Designing a minibinder against an ALFIN-LIKE PHD finger protein

The starting design is a 64-residue minibinder whose three helices lie against a largely helical, hydrophobic surface of its target, the flowering-plant PHD finger protein ALFIN-LIKE (possibly just one domain of it).

Target sequence: MDGGAPYNPRTVEEVFRDFKGRRAGLIKALTTDVEEFYQQCDPEKENLCLYGFPSEQWEVNLPAEEVPPELPEPALGINFARDGMQEKDWLSLVAVHSDVWLLSVAFYFGARFGFDKTDSEGLGMIFNSLSLI

Starting binder: MDWIDEFLVILSDEELDKGIEKLEEMLEKVQSVGYDPYLEELIKDFIRRFEEQKEKNKEEEARQ

Co-folded model of the target and the binder:
């Protein structure tokens, strides 16, 4: 998010919408775009991360330079293991890493934006949507 | 992640149970592939924290 407009979700619905968008992007990477995703995760490159965005897009890129990063970071170096196992097994590990990342981002927003117990039921919807594969 | 415990405080026991169920599914998949002990330990840590929050909730209910 750029610095011109603070990202400040005020409702559980906004956090869930952000979660769903990032999840949709990751699903594209692991399903419809999997050949391109696989090719981009070259084991001979630097340590790469898989990102999902609220716009339902995905990206493979180097980790953020900032310390600490503004959001929790996804797993670092997913490309290093690509050729060391069956493709299906590698994709399964990436999917679990990505599920953990999605959850971590949701935890981050929930904790920092002042949700309380009346928001609990809406936050539970996140768990129903985990498991990318 | 310092914020995970702050998030867990607001979840109901039903939602904590659902979260544990999903984390256990993820753990089983990681264990069946092998070769990723960091991810395995991270998921186990999340499960432990969810279970600890359930214990805190039981202690609070017993006081009432």
């Amino acid at each position: 998010m750029d610095g011109g407009a603070p990202y400040n979700p005020r409702t559980v619905e906004e956090v869930f919408r952000d979660f769903k968008g990032r999840r949709a992007g990751l699903i594209k990477a692991l399903t419809t775009d999997v050949e391109e995703f696989y090719q981009q995760c070259d084991p001979e490159k630097e340590n790469l991360c898989l990102y999902g965005f609220p716009s339902e897009q995905w990206e493979v890129n180097l980790p953020a330079e900032e310390v600490p990063p503004e959001l929790p970071e996804p797993a670092l170096g997913i490309n290093f293991a690509r050729d060391g196992m069956q493709e299906k097994d590698w994709l399964s590990l990436v999917a679990v890493h990505s599920d953990v990342w999605l959850l971590s981002v949701a935890f981050y927003f929930g904790a920092r934006f002042g949700f309380d117990k009346t928001d609990s039921e809406g936050l539970g919807m996140i768990f129903n949507s985990l498991s990318l594969i | 992640m310092d914020w995970i415990d702050e998030f867990l405080v607001i979840l109901s026991d039903e939602e904590l149970d659902k979260g544990i169920e999903k984390l256990e599914e993820m753990l089983e998949k990681v264990q069946s592939v092998g070769y990723d002990p960091y991810l395995e330990e991270l998921i186990k840590d999340f499960i432990r924290r969810f279970e600890e929050q359930k214990e805190k909730n039981k202690e609070e209910e017993a006081r009432q």

The binder's first helix sets W3, I4 and F7 against target F107, and the following loop hydrogen-bonds to target S120. The second helix runs from target F127 past V96 to L93, while the third covers V96, V100, L103 and F107. Every structure and binding effect described here is computed rather than measured. Each variant is built on the best design so far, the incumbent, and compared with it. All mutations are in the binder.

1. In the second helix, E15 lies against target S120 and G124, hydrogen-bonding to S120 and the backbone of E121. Should E15Q be expected to bind worse than the incumbent? No, it is predicted to bind about the same, and the starting design stays. Glutamine keeps the packing and bonds to the S120 backbone, though the E121 bond and those from binder I10 and S12 to S120 disappear. Neither the charge nor this exact bonding pattern seems essential.

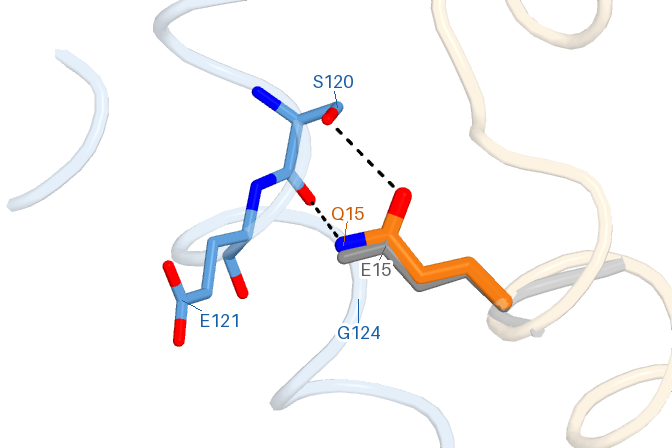
E15Q beside target S120, E121 and G124, with the old side chain gray, the new one orange and target residues blue. Dashes in these pictures mark polar contacts in a single prediction; only those that persist from model to model count as bonds in the text.

2. Also in the second helix, K18 only grazes target F127 and N128, and L23 just reaches L103. Does K18F+L23V help or harm predicted binding? It harms it greatly, and the pair is discarded. F18 settles against F127 and N128 and V23 remains marginal, while binder I10 loses target L123 and S12 loses its bond to S120. The smaller valine may loosen the binder's own core, but neither mutation can be blamed separately.

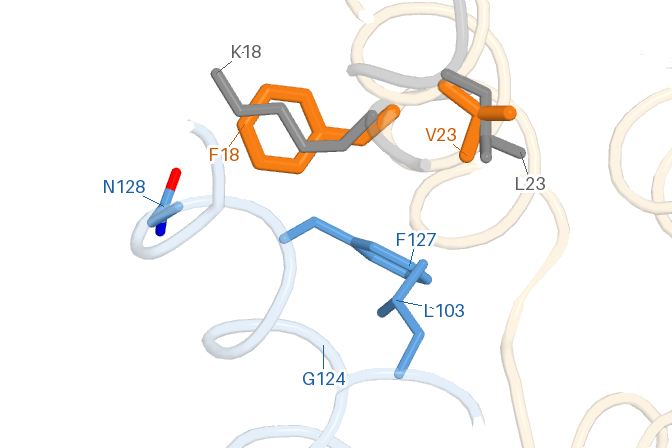
K18F+L23V with target L103, G124, F127 and N128.

3. Near the end of the second helix, V33 rests on target D89 and L93. Could V33I weaken the modelled interaction? Unlikely; it is predicted to strengthen it, and this variant becomes the incumbent. Isoleucine touches the same residues, although binder K29 leaves target V96. Its extra carbon probably fills the space beside the hydrophobic L93 more snugly.

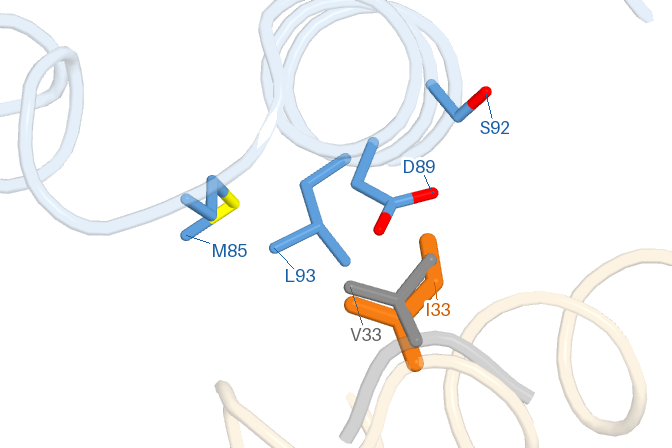
V33I with target M85, D89, S92 and L93.

4. F7, in the first helix, meets target F107, G110 and L123, and L11, in the next loop, leans on F127. Would passing over F7Y+L11S mean missing a better predicted binder? No, computed binding declines, so the incumbent stays. Y7 keeps the same neighbours, while S11 gives up F127 and makes a backbone hydrogen bond to target K117. Losing leucine's hydrophobic contact could be costly, as could placing a hydroxyl in a nonpolar site; the pair does not distinguish them.

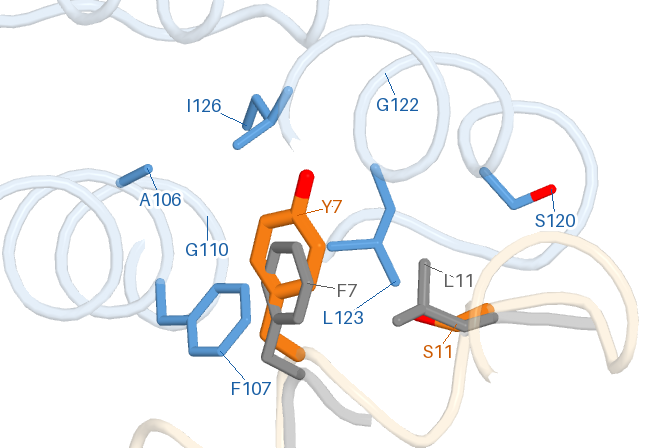
F7Y+L11S with target A106, F107, G110, S120, G122, L123 and I126.

5. Midway along the second helix, M26 lies on target V96 and D99. Following M26K, how does predicted binding compare with the incumbent's? It is comparable, and methionine stays. Lysine retains both contacts, reaches target L130, forms a salt bridge with D99 and hydrogen-bonds to S131. The new polar bonds may only repay the cost of drawing a charged group out of water.

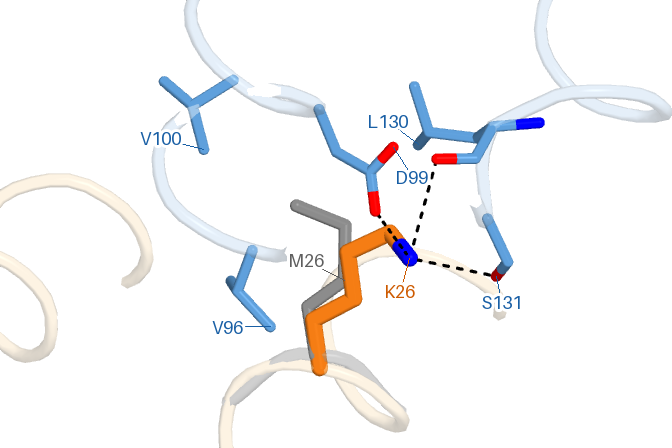
M26K with target V96, D99, V100, L130 and S131.

6. One helical turn further on, V30 sits against target L93 and V96. Should V30F be expected to bind worse than the incumbent? Yes, it is predicted to bind far worse and is dropped. The model cannot place this variant reliably, so there are no new contacts to interpret. A plausible guess is that the ring is too bulky for a space that accommodates valine.

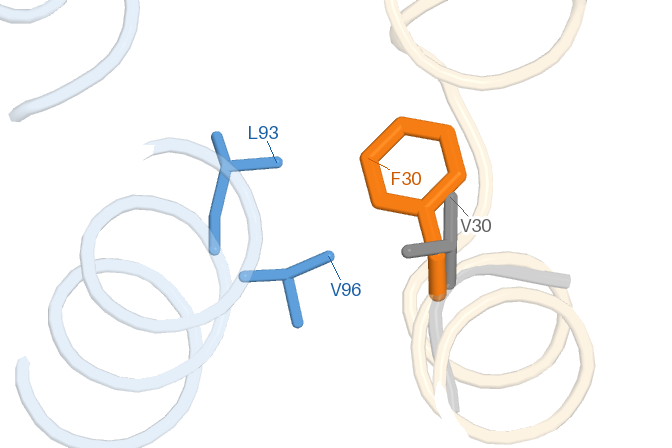
V30F with target L93 and V96.

7. W3, in the first helix, nestles among target P72, F107 and Y108, while L42, in the third, touches V100. Does W3F+L42T help or harm predicted binding? It helps, and both mutations join V33I in the incumbent. F3 keeps tryptophan's partners, T42 hardly reaches V100, and binder L11 gains a backbone hydrogen bond to target K117. The smaller ring may seat more easily, but the gain cannot be assigned to either mutation alone.

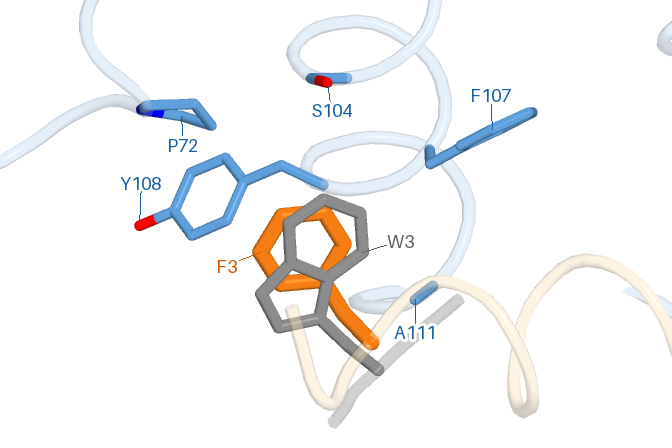
W3F with target P72, S104, F107, Y108 and A111.

8. Y35, in the loop before the third helix, covers target A81, M85 and L93, and L39, within that helix, contacts V96 and H97. Could Y35Q+L39K weaken the modelled interaction? Yes, it likely weakens it severely, and neither mutation is kept. Q35 only brushes M85 and L93, and K39 loses V96 and scarcely meets H97. The binder's first loop also loses contacts with target K117 and S120. Together, the polar replacements probably strip too much hydrophobic packing from the patch around L93 and V96.

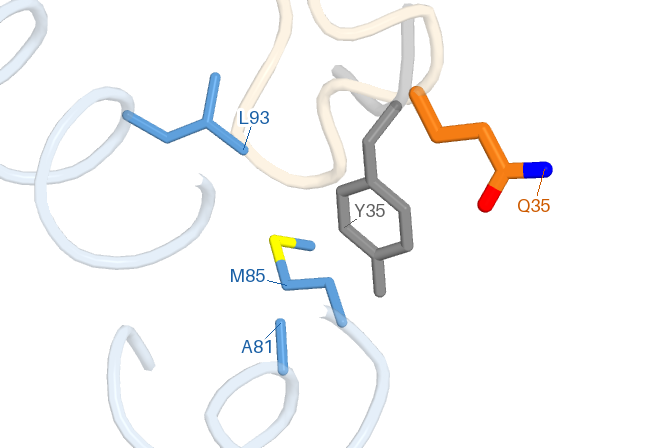
Y35Q with target A81, M85 and L93.

9. K22, in the second helix, lies along target F127 and L130, while the loop residue D36 touches L93 and hydrogen-bonds to H97. Would passing over K22D+D36Y mean missing a better predicted binder? No, computed binding falls sharply, and the incumbent stands. The short D22 makes only glancing contacts, and Y36 meets target M85 and L93 but forfeits the H97 bond. Far away, binder F3 slips off target P72. The loss of lysine's long hydrocarbon stem, of aspartate's hydrogen bond, or of both could be responsible.

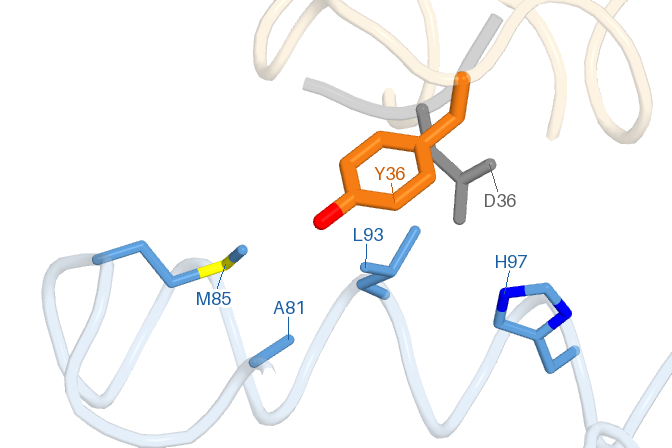
D36Y with target A81, M85, L93 and H97.

10. At the end of the first helix, I10 contacts target F115, D116, D119 and L123. Following I10V, how does predicted binding compare with the incumbent's? It is much the same, so isoleucine remains. Valine holds on to F115 and D116 but no longer reaches D119 or L123, which suggests that those more distant contacts contribute little.

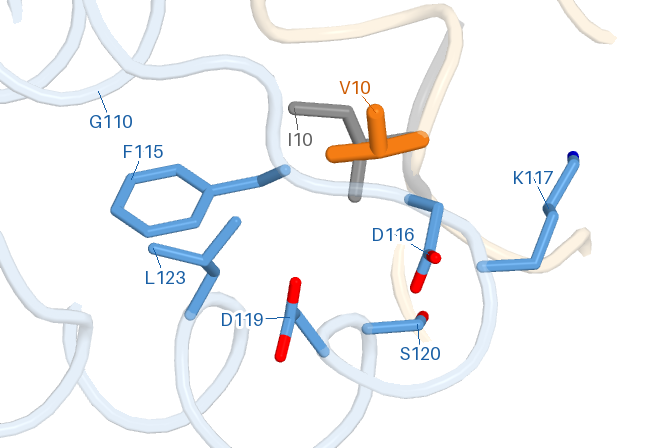
I10V with target G110, F115, D116, K117, D119, S120 and L123.

11. Back in the first helix, F3 sits among target P72, F107 and Y108. Should F3L be expected to bind worse than the incumbent? Yes, it is predicted to be weaker, and phenylalanine stays. Leucine touches Y108 and A111 but loses P72 and F107, and new hydrogen bonds from binder E15 do not make up the difference. Hydrophobicity alone appears insufficient here: a broad, flat ring probably spans this site better.

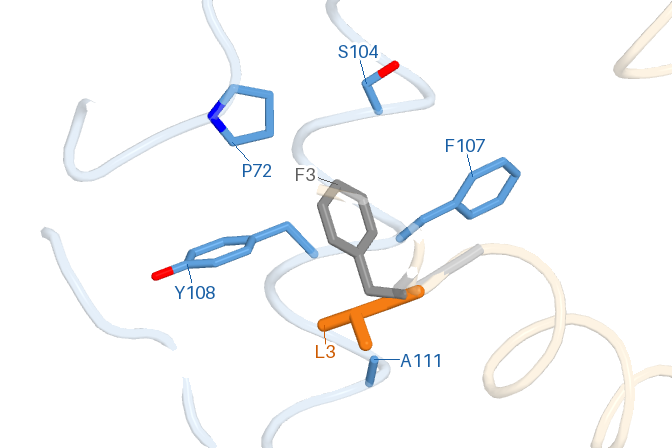
F3L with target P72, S104, F107, Y108 and A111.

12. From the third helix, F50 bridges target F107 and F127. Does F50M help or harm predicted binding? It harms it, and the mutation is set aside. Methionine keeps F127 but lets go of F107, and contacts around target S120 rearrange. A flexible chain is probably a poor substitute for a rigid ring joining two aromatic partners.

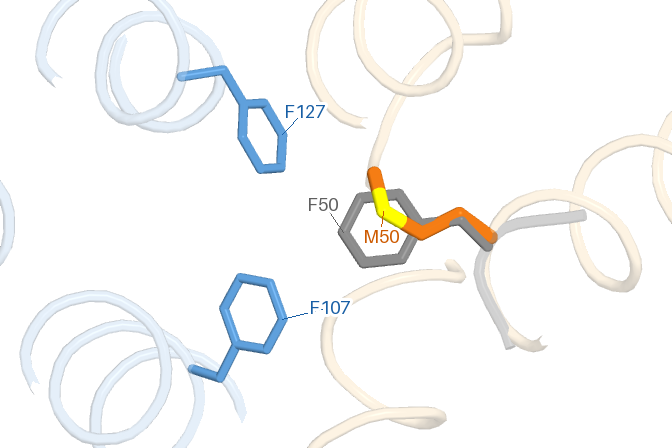
F50M with target F107 and F127.

13. F7 still faces target F107, G110 and L123 from the first helix. Could F7I weaken the modelled interaction? Unlikely; it is predicted to strengthen it, and the incumbent takes on F7I. Isoleucine keeps those partners and adds target A111, which binder E6 now touches too, although some contacts elsewhere lapse. Glycine and alanine leave the target helix's backbone exposed, and a compact side chain may let the binder settle closer to it.

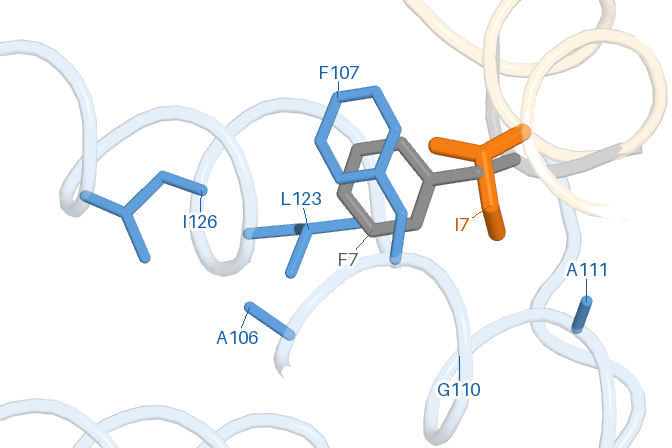
F7I with target A106, F107, G110, A111, L123 and I126.

14. F3 now contacts target P72, S104, F107 and Y108, while L39, in the third helix, rests on V96 and H97. Would passing over F3D+L39R mean missing a better predicted binder? No, computed binding is far weaker, and the pair is dropped. D3 touches only Y108 and A111. R39 keeps H97 but leaves V96, reaching target A75 and hydrogen-bonding to the L76 backbone. Both mutations put charge where nonpolar packing had been. The result with F3L suggests that losing the ring matters, but arginine's share is unknown.

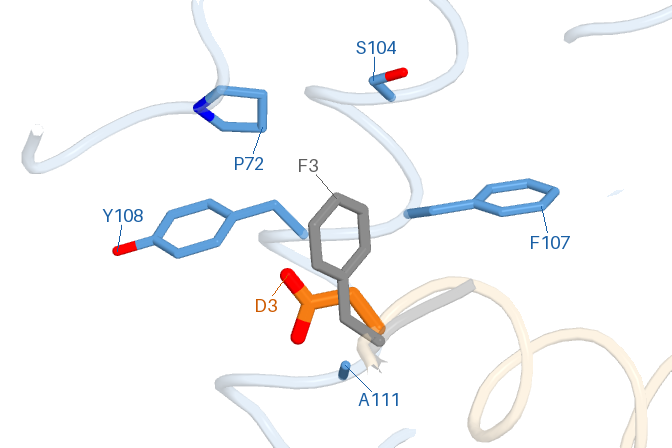
F3D with target P72, S104, F107, Y108 and A111.

15. The incumbent's F3 remains against target P72, S104, F107 and Y108. Following F3Y, how does predicted binding compare? It is comparable, and phenylalanine is retained. Tyrosine preserves all these contacts, supporting the idea that the aromatic ring is what counts, with the hydroxyl tolerated but bringing no evident benefit.

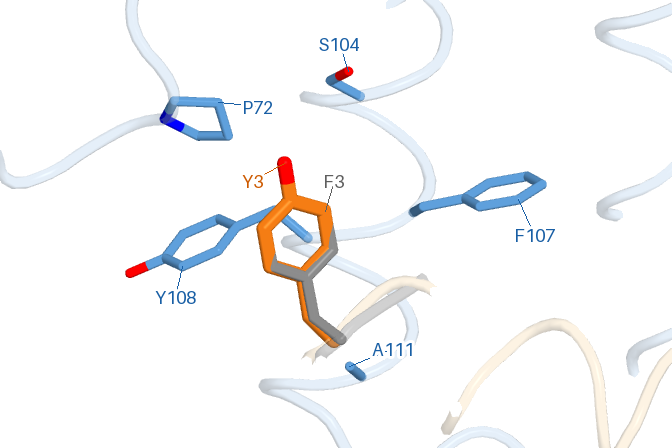
F3Y with target P72, S104, F107, Y108 and A111.

16. In the first loop, S12 hydrogen-bonds through its backbone to target S120. Should S12D be expected to bind worse than the incumbent? No, it is predicted to bind about equally well, and serine stays. Aspartate makes the same bond, presumably because a main-chain interaction depends little on the side chain attached.

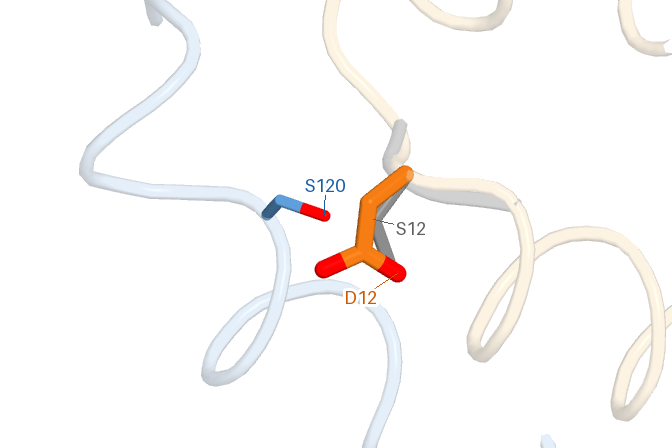
S12D with target S120.

The best design overall carries W3F+F7I+V33I+L42T. It is predicted to bind far better than the starting design, and its interface is modelled with confidence.

Final binder: MDFIDEILVILSDEELDKGIEKLEEMLEKVQSIGYDPYLEETIKDFIRRFEEQKEKNKEEEARQ

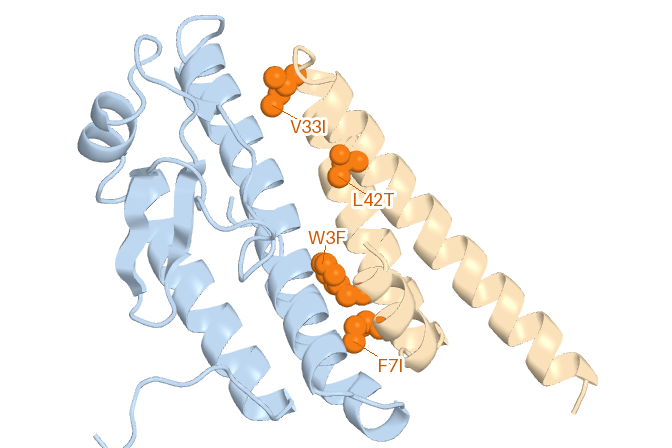
The whole final complex, with the target pale blue, the binder pale orange and side chains that differ from the start shown as orange spheres.

What does this target want from a binder? The predictions favor closely fitted hydrophobic side chains in two regions. Around target F107, they favor an aromatic ring at binder position 3, with phenylalanine or tyrosine serving equally, a compact isoleucine at 7, and phenylalanine at 50 to bridge F107 and F127. Around target L93 and V96, they favor isoleucine over valine at binder position 33, but valine over a bulky ring at 30.

On the evidence of paired mutations only, they also favor keeping the binder's L11, K18, K22, L23, Y35, D36 and L39, with D36 supplying a hydrogen bond to target H97. Binder positions 10, 12, 15 and 26 each accept the replacement tried without a predicted gain. The changes to avoid are removing the rings at 3 and 50, crowding position 30 and, less certainly, trading hydrophobic packing for polar or charged groups at 11, 35 and 39.